# Shaping a minibinder against a DUF493 protein

A phenylalanine sits in a loop near the N terminus of our target, a DUF493 domain-containing protein from Cytophagales. Its ring belongs to a site that also includes helical surface, lysine-bearing strands and the C-terminal tail.

Target sequence: MQKFTSENFKEKLENTLNFPALYMFKFIVEDEKQDEVKKLFPGHDVKTKASSKGKYVSITAQVMMPSSDAIINTYLEAAKIEGIIAL

Starting minibinder, 93 residues: IRELLRRVLRRVLGGDDPLIDLFLRVFFAASENSLAGASLQAAFTGLRDEYERRGVPEAEQRRPIRRAYAAVSRELDGDADPEFVDSRLALIF

Predicted structure:
Amino acid sequence: MQKFTSENFKEKLENTLNFPALYMFKFIVEDEKQDEVKKLFPGHDVKTKASSKGKYVSITAQVMMPSSDAIINTYLEAAKIEGIIAL
Amino acid sequence: IRELLRRVLRRVLGGDDPLIDLFLRVFFAASENSLAGASLQAAFTGLRDEYERRGVPEAEQRRPIRRAYAAVSRELDGDADPEFVDSRLALIF
């Protein structure tokens, strides 16, 4: 039974994408956390919109990623943000 | 978030409470691991693994997972862009 791990996810990214690849990140966070998410993508424009379900915001960043490791590192940094949900 | 996800999943997964409980367990456990930022991807991978354990053919795994991914995305993000959802399914399957 395959578990969701960084190594398994890396294999899946490499089998699915041809790098450099355009990757769409979508995160849901509380309003006060949106600046922390934006710092993950310095120099990039991100799209934000309010969630219809309360005090959350949706943040979308479409970024040309150079490698699977780069995508994974972004998720590892995002994980430090309390309450973050990745779509 | 837990009750929202339960309500949405009951609607699209037909009240399969053990499956929904598994989803929620993996989802909230993933928020505490090194890939917490991939919470939905982890949870739906967990659903795929459960369908596989039940002996469900992959084609019959994909449809309910796609529908559920879209429903949750619509609920949380306000949109269920088919292209985005399909790109995520490619990472699950």
């Amino acid at each position: 039974m395959q578990k969701f791990t960084s190594e398994n996810f890396k294999e899946k990214l490499e089998n699915t994408l041809n790098f450099p690849a355009l990757y769409m990140f979508k995160f849901i966070v509380e309003d006060e956390k949106q600046d922390e998410v934006k710092k993950l993508f310095p120099g990039h424009d991100v799209k934000t919109k309010a969630s219809s379900k309360g005090k959350y915001v949706s943040i979308t960043a479409q970024v040309m990623m150079p490698s699977s490791d780069a995508i994974i590192n972004t998720y590892l940094e995002a994980a430090k943000i309390e309450g973050i949900i990745a779509l | 978030i837990r009750e929202l996800l339960r309500r949405v999943l009951r609607r699209v997964l037909g009240g399969d409470d053990p499956l929904i409980d598994l989803f929620l367990r993996v989802f909230f456990a993933a928020s505490e691991n090194s890939l917490a930022g991939a919470s939905l991807q982890a949870a739906f991978t967990g659903l795929r693994d459960e369908y596989e354990r039940r002996g469900v053919p992959e084609a019959e795994q994909r449809r309910p997972i796609r529908r559920a991914y879209a429903a949750v995305s619509r609920e949380l993000d306000g949109d269920a862009d088919p292209e985005f959802v399909d790109s995520r399914l490619a990472l699950i399957f």

Structures and outcomes alike are computed, not measured, with each ranking reflecting how a prediction model rates that variant's interface. Each candidate is made from the incumbent, the best design so far, and compared with it. Mutations are always in the binder.

## p.Thr45Val

Q: Thr45, in binder helix 3, rests against target Phe4. What happens when its hydroxyl becomes a methyl?

A: The candidate ranks about level, and the incumbent stays. Valine keeps the contact, suggesting that the hydroxyl adds little.

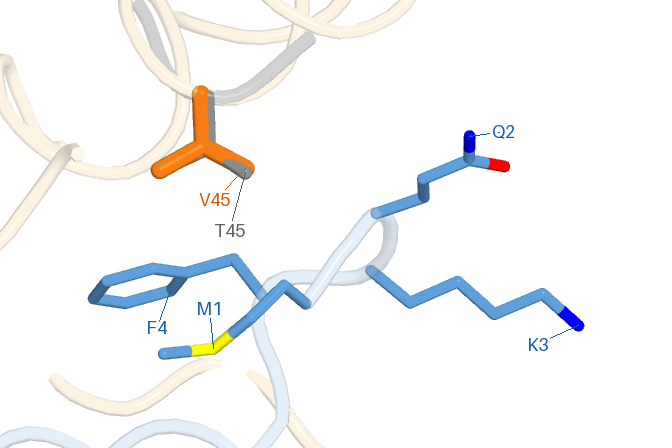
The p.Thr45Val mutation, old side chain gray and new orange, with target Met1, Gln2, Lys3 and Phe4 in blue. In every panel, a dashed line is a polar contact in that particular model; the discussion ignores those that don't recur across predictions.

## p.Ala90Leu

Q: Ala90, in binder helix 5, grazes target Lys12 and Thr16. How does a longer side chain fare?

A: It ranks about the same and is not kept. Leucine settles against Thr16, perhaps too small a patch to matter.

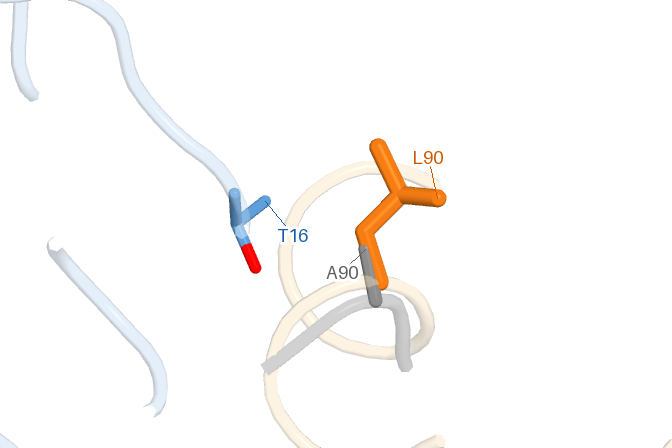
The p.Ala90Leu mutation beside target Thr16.

## p.Ala36Gly

Q: Binder loop residue Ala36 brushes target Ala79 and Ile84. Does its methyl matter?

A: The rank hardly moves, so alanine stays. Glycine still skims Ala79, and the methyl appears dispensable.

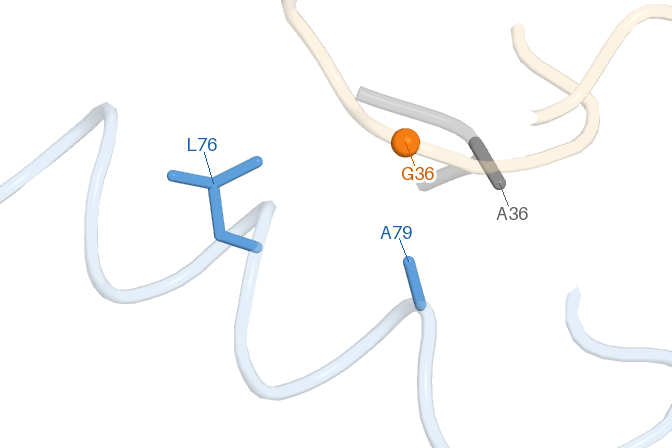
The p.Ala36Gly mutation with target Leu76 and Ala79.

## p.Ser34Met and p.Arg88Phe

Q: Binder loop residue Ser34 grazes target Ser6 and Leu76. Arg88, in binder helix 5, lies against target Leu87 and hydrogen-bonds to its backbone and that of Met24. What do hydrophobic replacements do?

A: The pair ranks far lower and is dropped. Methionine reaches target Ala79, but phenylalanine finds no lasting partner. Its ring cannot donate arginine's hydrogen bonds, a likely cost, though neither mutation is tested alone.

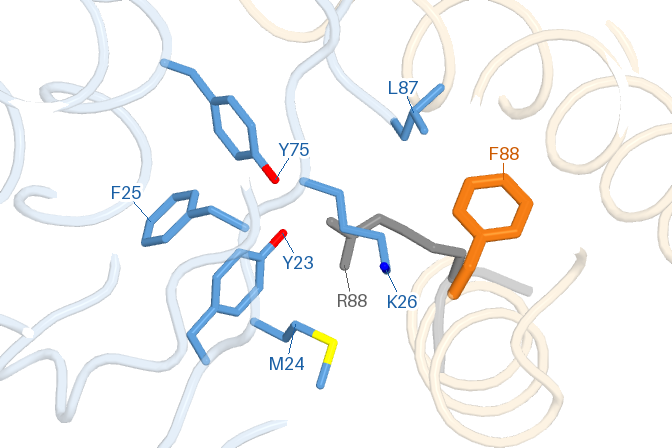
The p.Arg88Phe mutation with target residues including Met24 and Leu87.

## p.Phe84Trp

Q: Phe84, in binder helix 5, nestles against target Met24, Lys26 and Leu87. What about a larger ring?

A: It roughly ties, and phenylalanine stays. Tryptophan meets the same partners, so there seems to be room but little to gain. Binder Gln41 loses its hydrogen bond to target Tyr75.

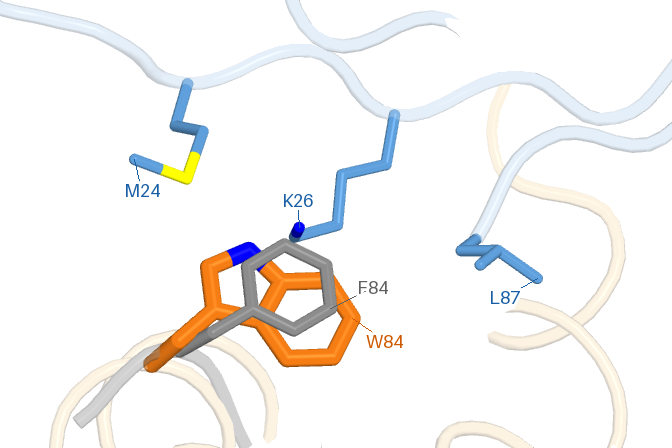
The p.Phe84Trp mutation with target Met24, Lys26 and Leu87.

## p.Ser39Arg and p.Leu40Phe

Q: Binder loop residue Ser39 skims target Ala86. Leu40, in binder helix 3, pairs backbones with Ala86 and leans on target Leu87. What if both grow?

A: This candidate ranks lower and is set aside. The pose shifts, arginine has no stable contact, and phenylalanine meets target Phe9 and Tyr75 instead. The added bulk may pull this segment off the target's tail, with either mutation potentially responsible.

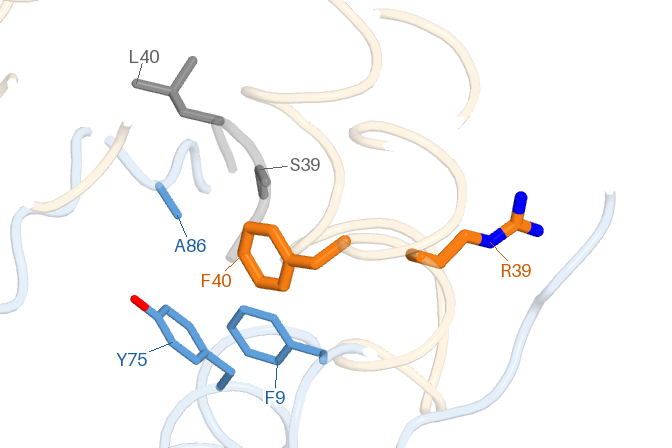
The p.Leu40Phe and p.Ser39Arg mutations with target Phe9, Tyr75 and Ala86, the old binder overlaid on the new pose.

## p.Leu35Trp and p.Leu40Glu

Q: Binder loop residue Leu35 contacts target Phe4, Ser6 and Leu76, while binder Leu40 holds the tail. How do an indole and an acid compare?

A: Together they rank lower, and both leucines remain. Tryptophan trades target Phe4 for Thr5, while glutamate keeps the tail contacts. Losing Phe4 or placing a charge against nonpolar Leu87 could each explain the decline.

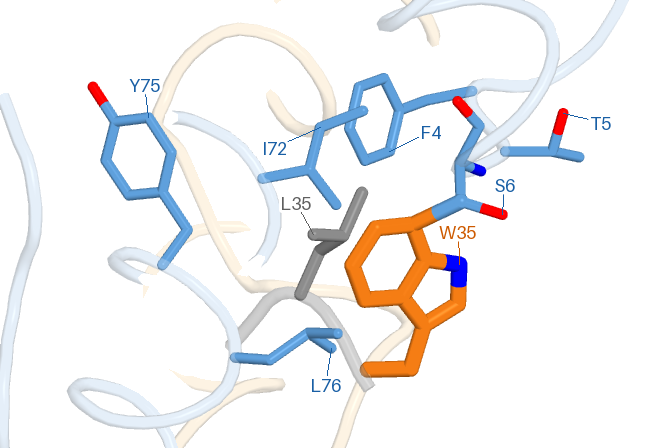
The p.Leu35Trp mutation with target residues including Phe4, Thr5, Ser6 and Leu76.

## p.Ala38Leu

Q: Binder loop residue Ala38 just reaches target Ala86. What does leucine do here?

A: It ranks higher, giving a new incumbent. Leucine contacts target Phe4, Phe9 and Tyr75. Covering these rings plausibly outweighs the lost hydrogen bonds from binder Leu40 to target Ala86 and from binder Gln41 to Tyr75.

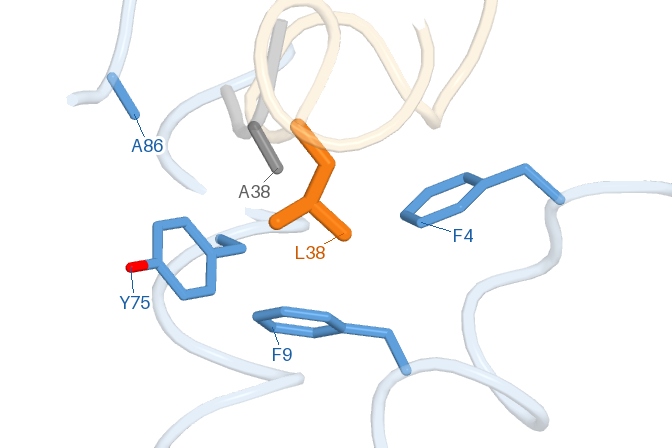
The p.Ala38Leu mutation with target Phe4, Phe9, Tyr75 and Ala86.

## p.Gln41Ala and p.Asp49Asn

Q: In binder helix 3, Gln41 lies against target Phe4 and Phe9, and Asp49 against target Met1. What follows from shortening one and neutralizing the other?

A: A far lower rank, so neither is kept. The pose shifts, alanine retains only Phe9, asparagine meets target Asn8, and binder Leu38 loses Phe4. Glutamine's length may support the aromatic cluster, but the charge change could also contribute.

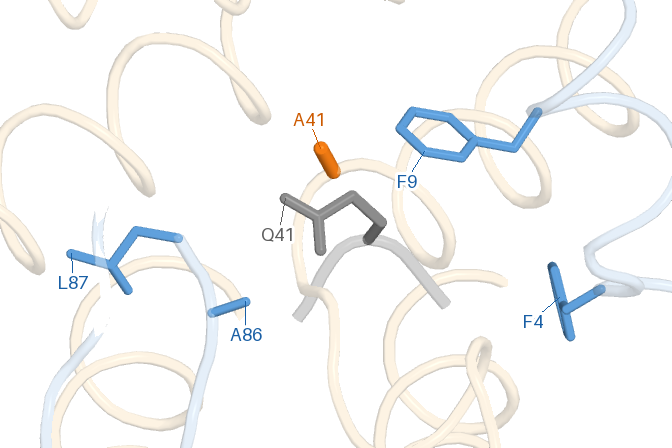
The p.Gln41Ala mutation with target Phe4, Phe9, Ala86 and Leu87.

## p.Ile1Met and p.Gly37Ala

Q: Binder Ile1 contacts target Ile85, and binder loop residue Gly37 brushes target Tyr75, Ala79, Ile84 and Ala86. How do methionine and alanine fare?

A: The candidate ranks higher, and both mutations carry forward. Methionine spans target Tyr56 and Ile85, while alanine makes no persistent contact. Longer reach, a stiffer loop or both may be responsible.

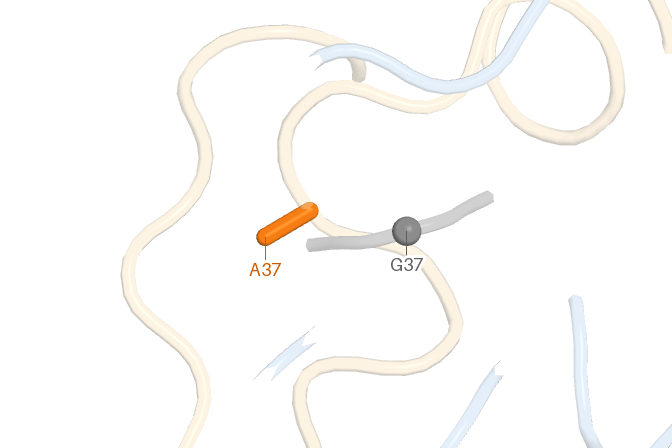
The p.Gly37Ala mutation, the old binder overlaid on the new pose, with no target residue near enough to draw.

## p.Asp79Glu

Q: Binder loop residue Asp79 grazes target Lys49. What does an extra methylene change?

A: The rank holds about steady, and aspartate stays. Glutamate forms salt bridges with target Lys26 and Lys49, perhaps offset by the cost of shedding water.

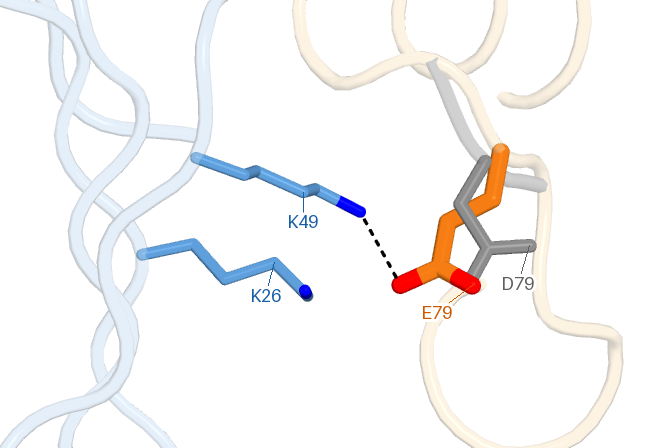
The p.Asp79Glu mutation with target Lys26 and Lys49.

## p.Leu22Val and p.Ser34Asn

Q: Leu22, in binder helix 2, contacts target Met1, and binder Ser34 now skims target Ala79. What if the first shrinks and the second grows?

A: They rank about even with the incumbent, which stands. Valine lets go of the target while asparagine meets target Leu76. These changes may be minor or may cancel.

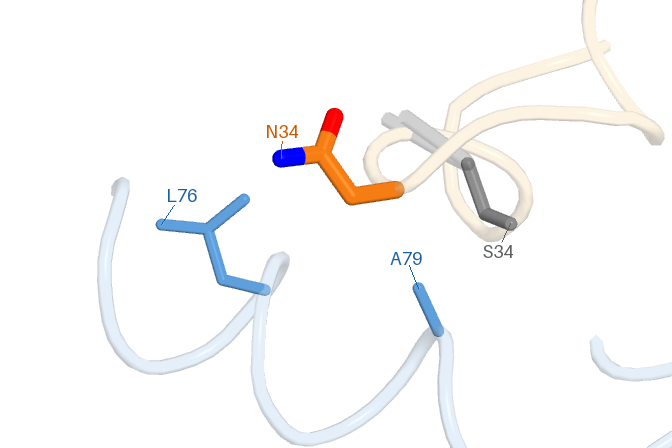
The p.Ser34Asn mutation with target Leu76 and Ala79.

## p.Tyr69His

Q: Tyr69, in binder helix 4, lightly touches target Leu87. Does a smaller ring register?

A: Not appreciably, so tyrosine stays. Histidine's contact is similarly faint, suggesting a peripheral position.

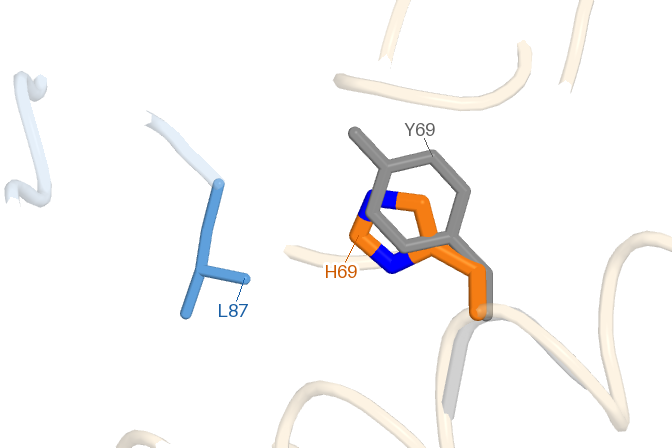
The p.Tyr69His mutation beside target Leu87.

## p.Asp49Glu and p.Leu91Phe

Q: Binder Asp49 now grazes target Gln2. Leu91, in binder helix 5, sits against target Phe9, Lys12, Leu13 and Thr16. What comes of enlarging both?

A: The rank is much the same, and neither is adopted. Glutamate skims the target's N terminus, while phenylalanine exchanges Lys12 for target Tyr23. This patch seems to accept either hydrophobic shape.

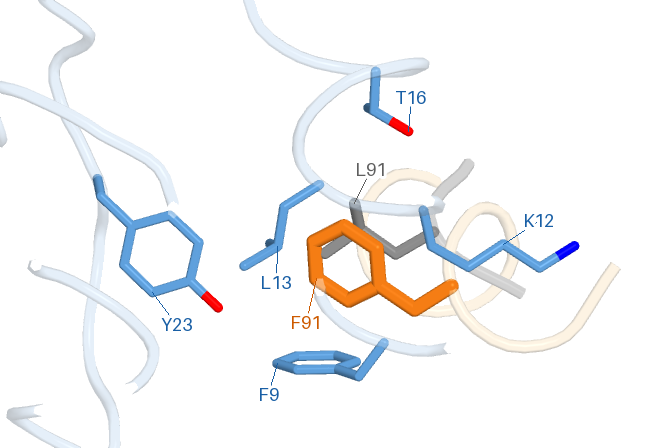
The p.Leu91Phe mutation with target Phe9, Lys12, Leu13, Thr16 and Tyr23.

## p.Ile20Val

Q: Ile20, in binder helix 2, has no regular target partner. What does trimming it do?

A: The candidate ranks alongside the incumbent without replacing it. Valine also stays clear of the target, which probably explains the tie.

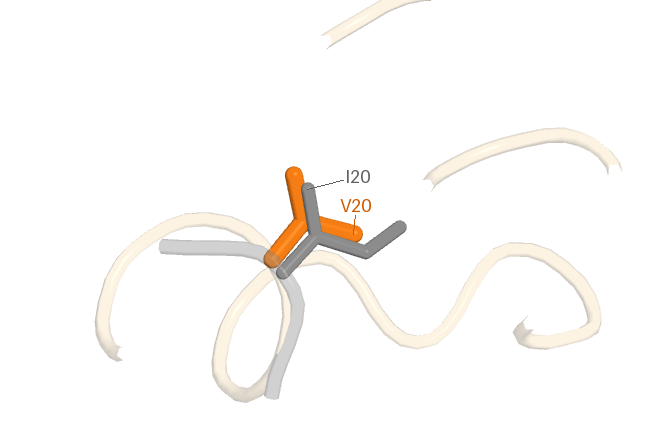
The p.Ile20Val mutation, with no target residue near enough to draw.

## p.Glu75Pro

Q: Glu75, in binder helix 4, makes a backbone hydrogen bond to target Ser52. How does proline compare?

A: It ranks far lower and is discarded. The bond disappears, the pose shifts, and binder Leu35 leaves target Phe4 and Ser6. Proline has a constrained backbone and no amide hydrogen, so it may distort the helix.

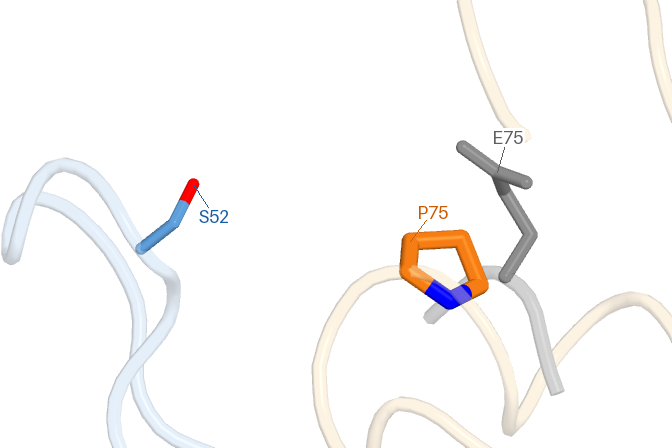
The p.Glu75Pro mutation beside target Ser52.

## p.Met1Pro and p.Leu40Asn

Q: Binder Met1 spans target Tyr56 and Ile85, while binder Leu40 now only brushes target Ala86 and Leu87. What happens with proline and asparagine?

A: The incumbent stays, as this pair ranks far lower. Proline merely grazes Tyr56, while asparagine rests against Leu87. Lost reach or a polar group beside a nonpolar one may be at fault, and the two cannot be separated.

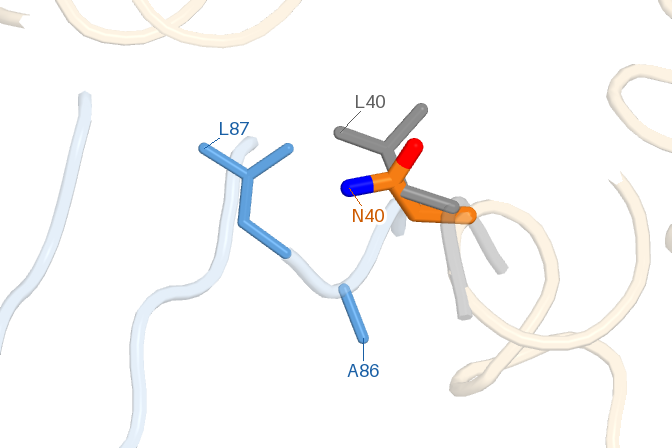
The p.Leu40Asn mutation with target Ala86 and Leu87.

## What this target wants

The best design carries p.Ile1Met, p.Gly37Ala and p.Ala38Leu. It ranks far higher than the start, with a confidently predicted interface.

Final sequence: MRELLRRVLRRVLGGDDPLIDLFLRVFFAASENSLAALSLQAAFTGLRDEYERRGVPEAEQRRPIRRAYAAVSRELDGDADPEFVDSRLALIF

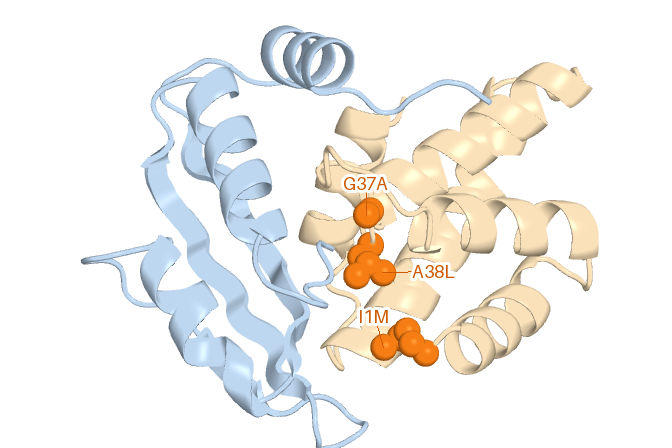
The final complex, target pale blue and binder pale orange, with side chains that differ from the start as orange spheres.

The predictions favor covering target Phe4 with binder Leu35, Gln41, Ala42 and Thr45, the long glutamine also reaching target Phe9. They prefer leucine to alanine at binder position 38, although its aromatic contacts are not among the final model's main ones. Sizeable hydrophobic side chains suit the other patches: binder Met1 and Phe27 at target Ile85, binder Leu76 at target Ile28, binder Phe84 at target Met24, and binder Leu91 at target Phe9 and Leu13.

The modelled polar anchors are binder Asp77, an acid between target Lys26 and Lys49, binder Arg88, a donor to the target backbone at Met24 and Leu87, and the backbone of binder Glu75 at target Ser52. Further salt bridges from binder position 79 bring no predicted gain.

The predictions argue against proline at binder position 75. More tentatively, since these mutations come in pairs, they disfavor replacing binder Leu40 or Arg88, shortening Gln41, enlarging Leu35 or starting the chain with proline.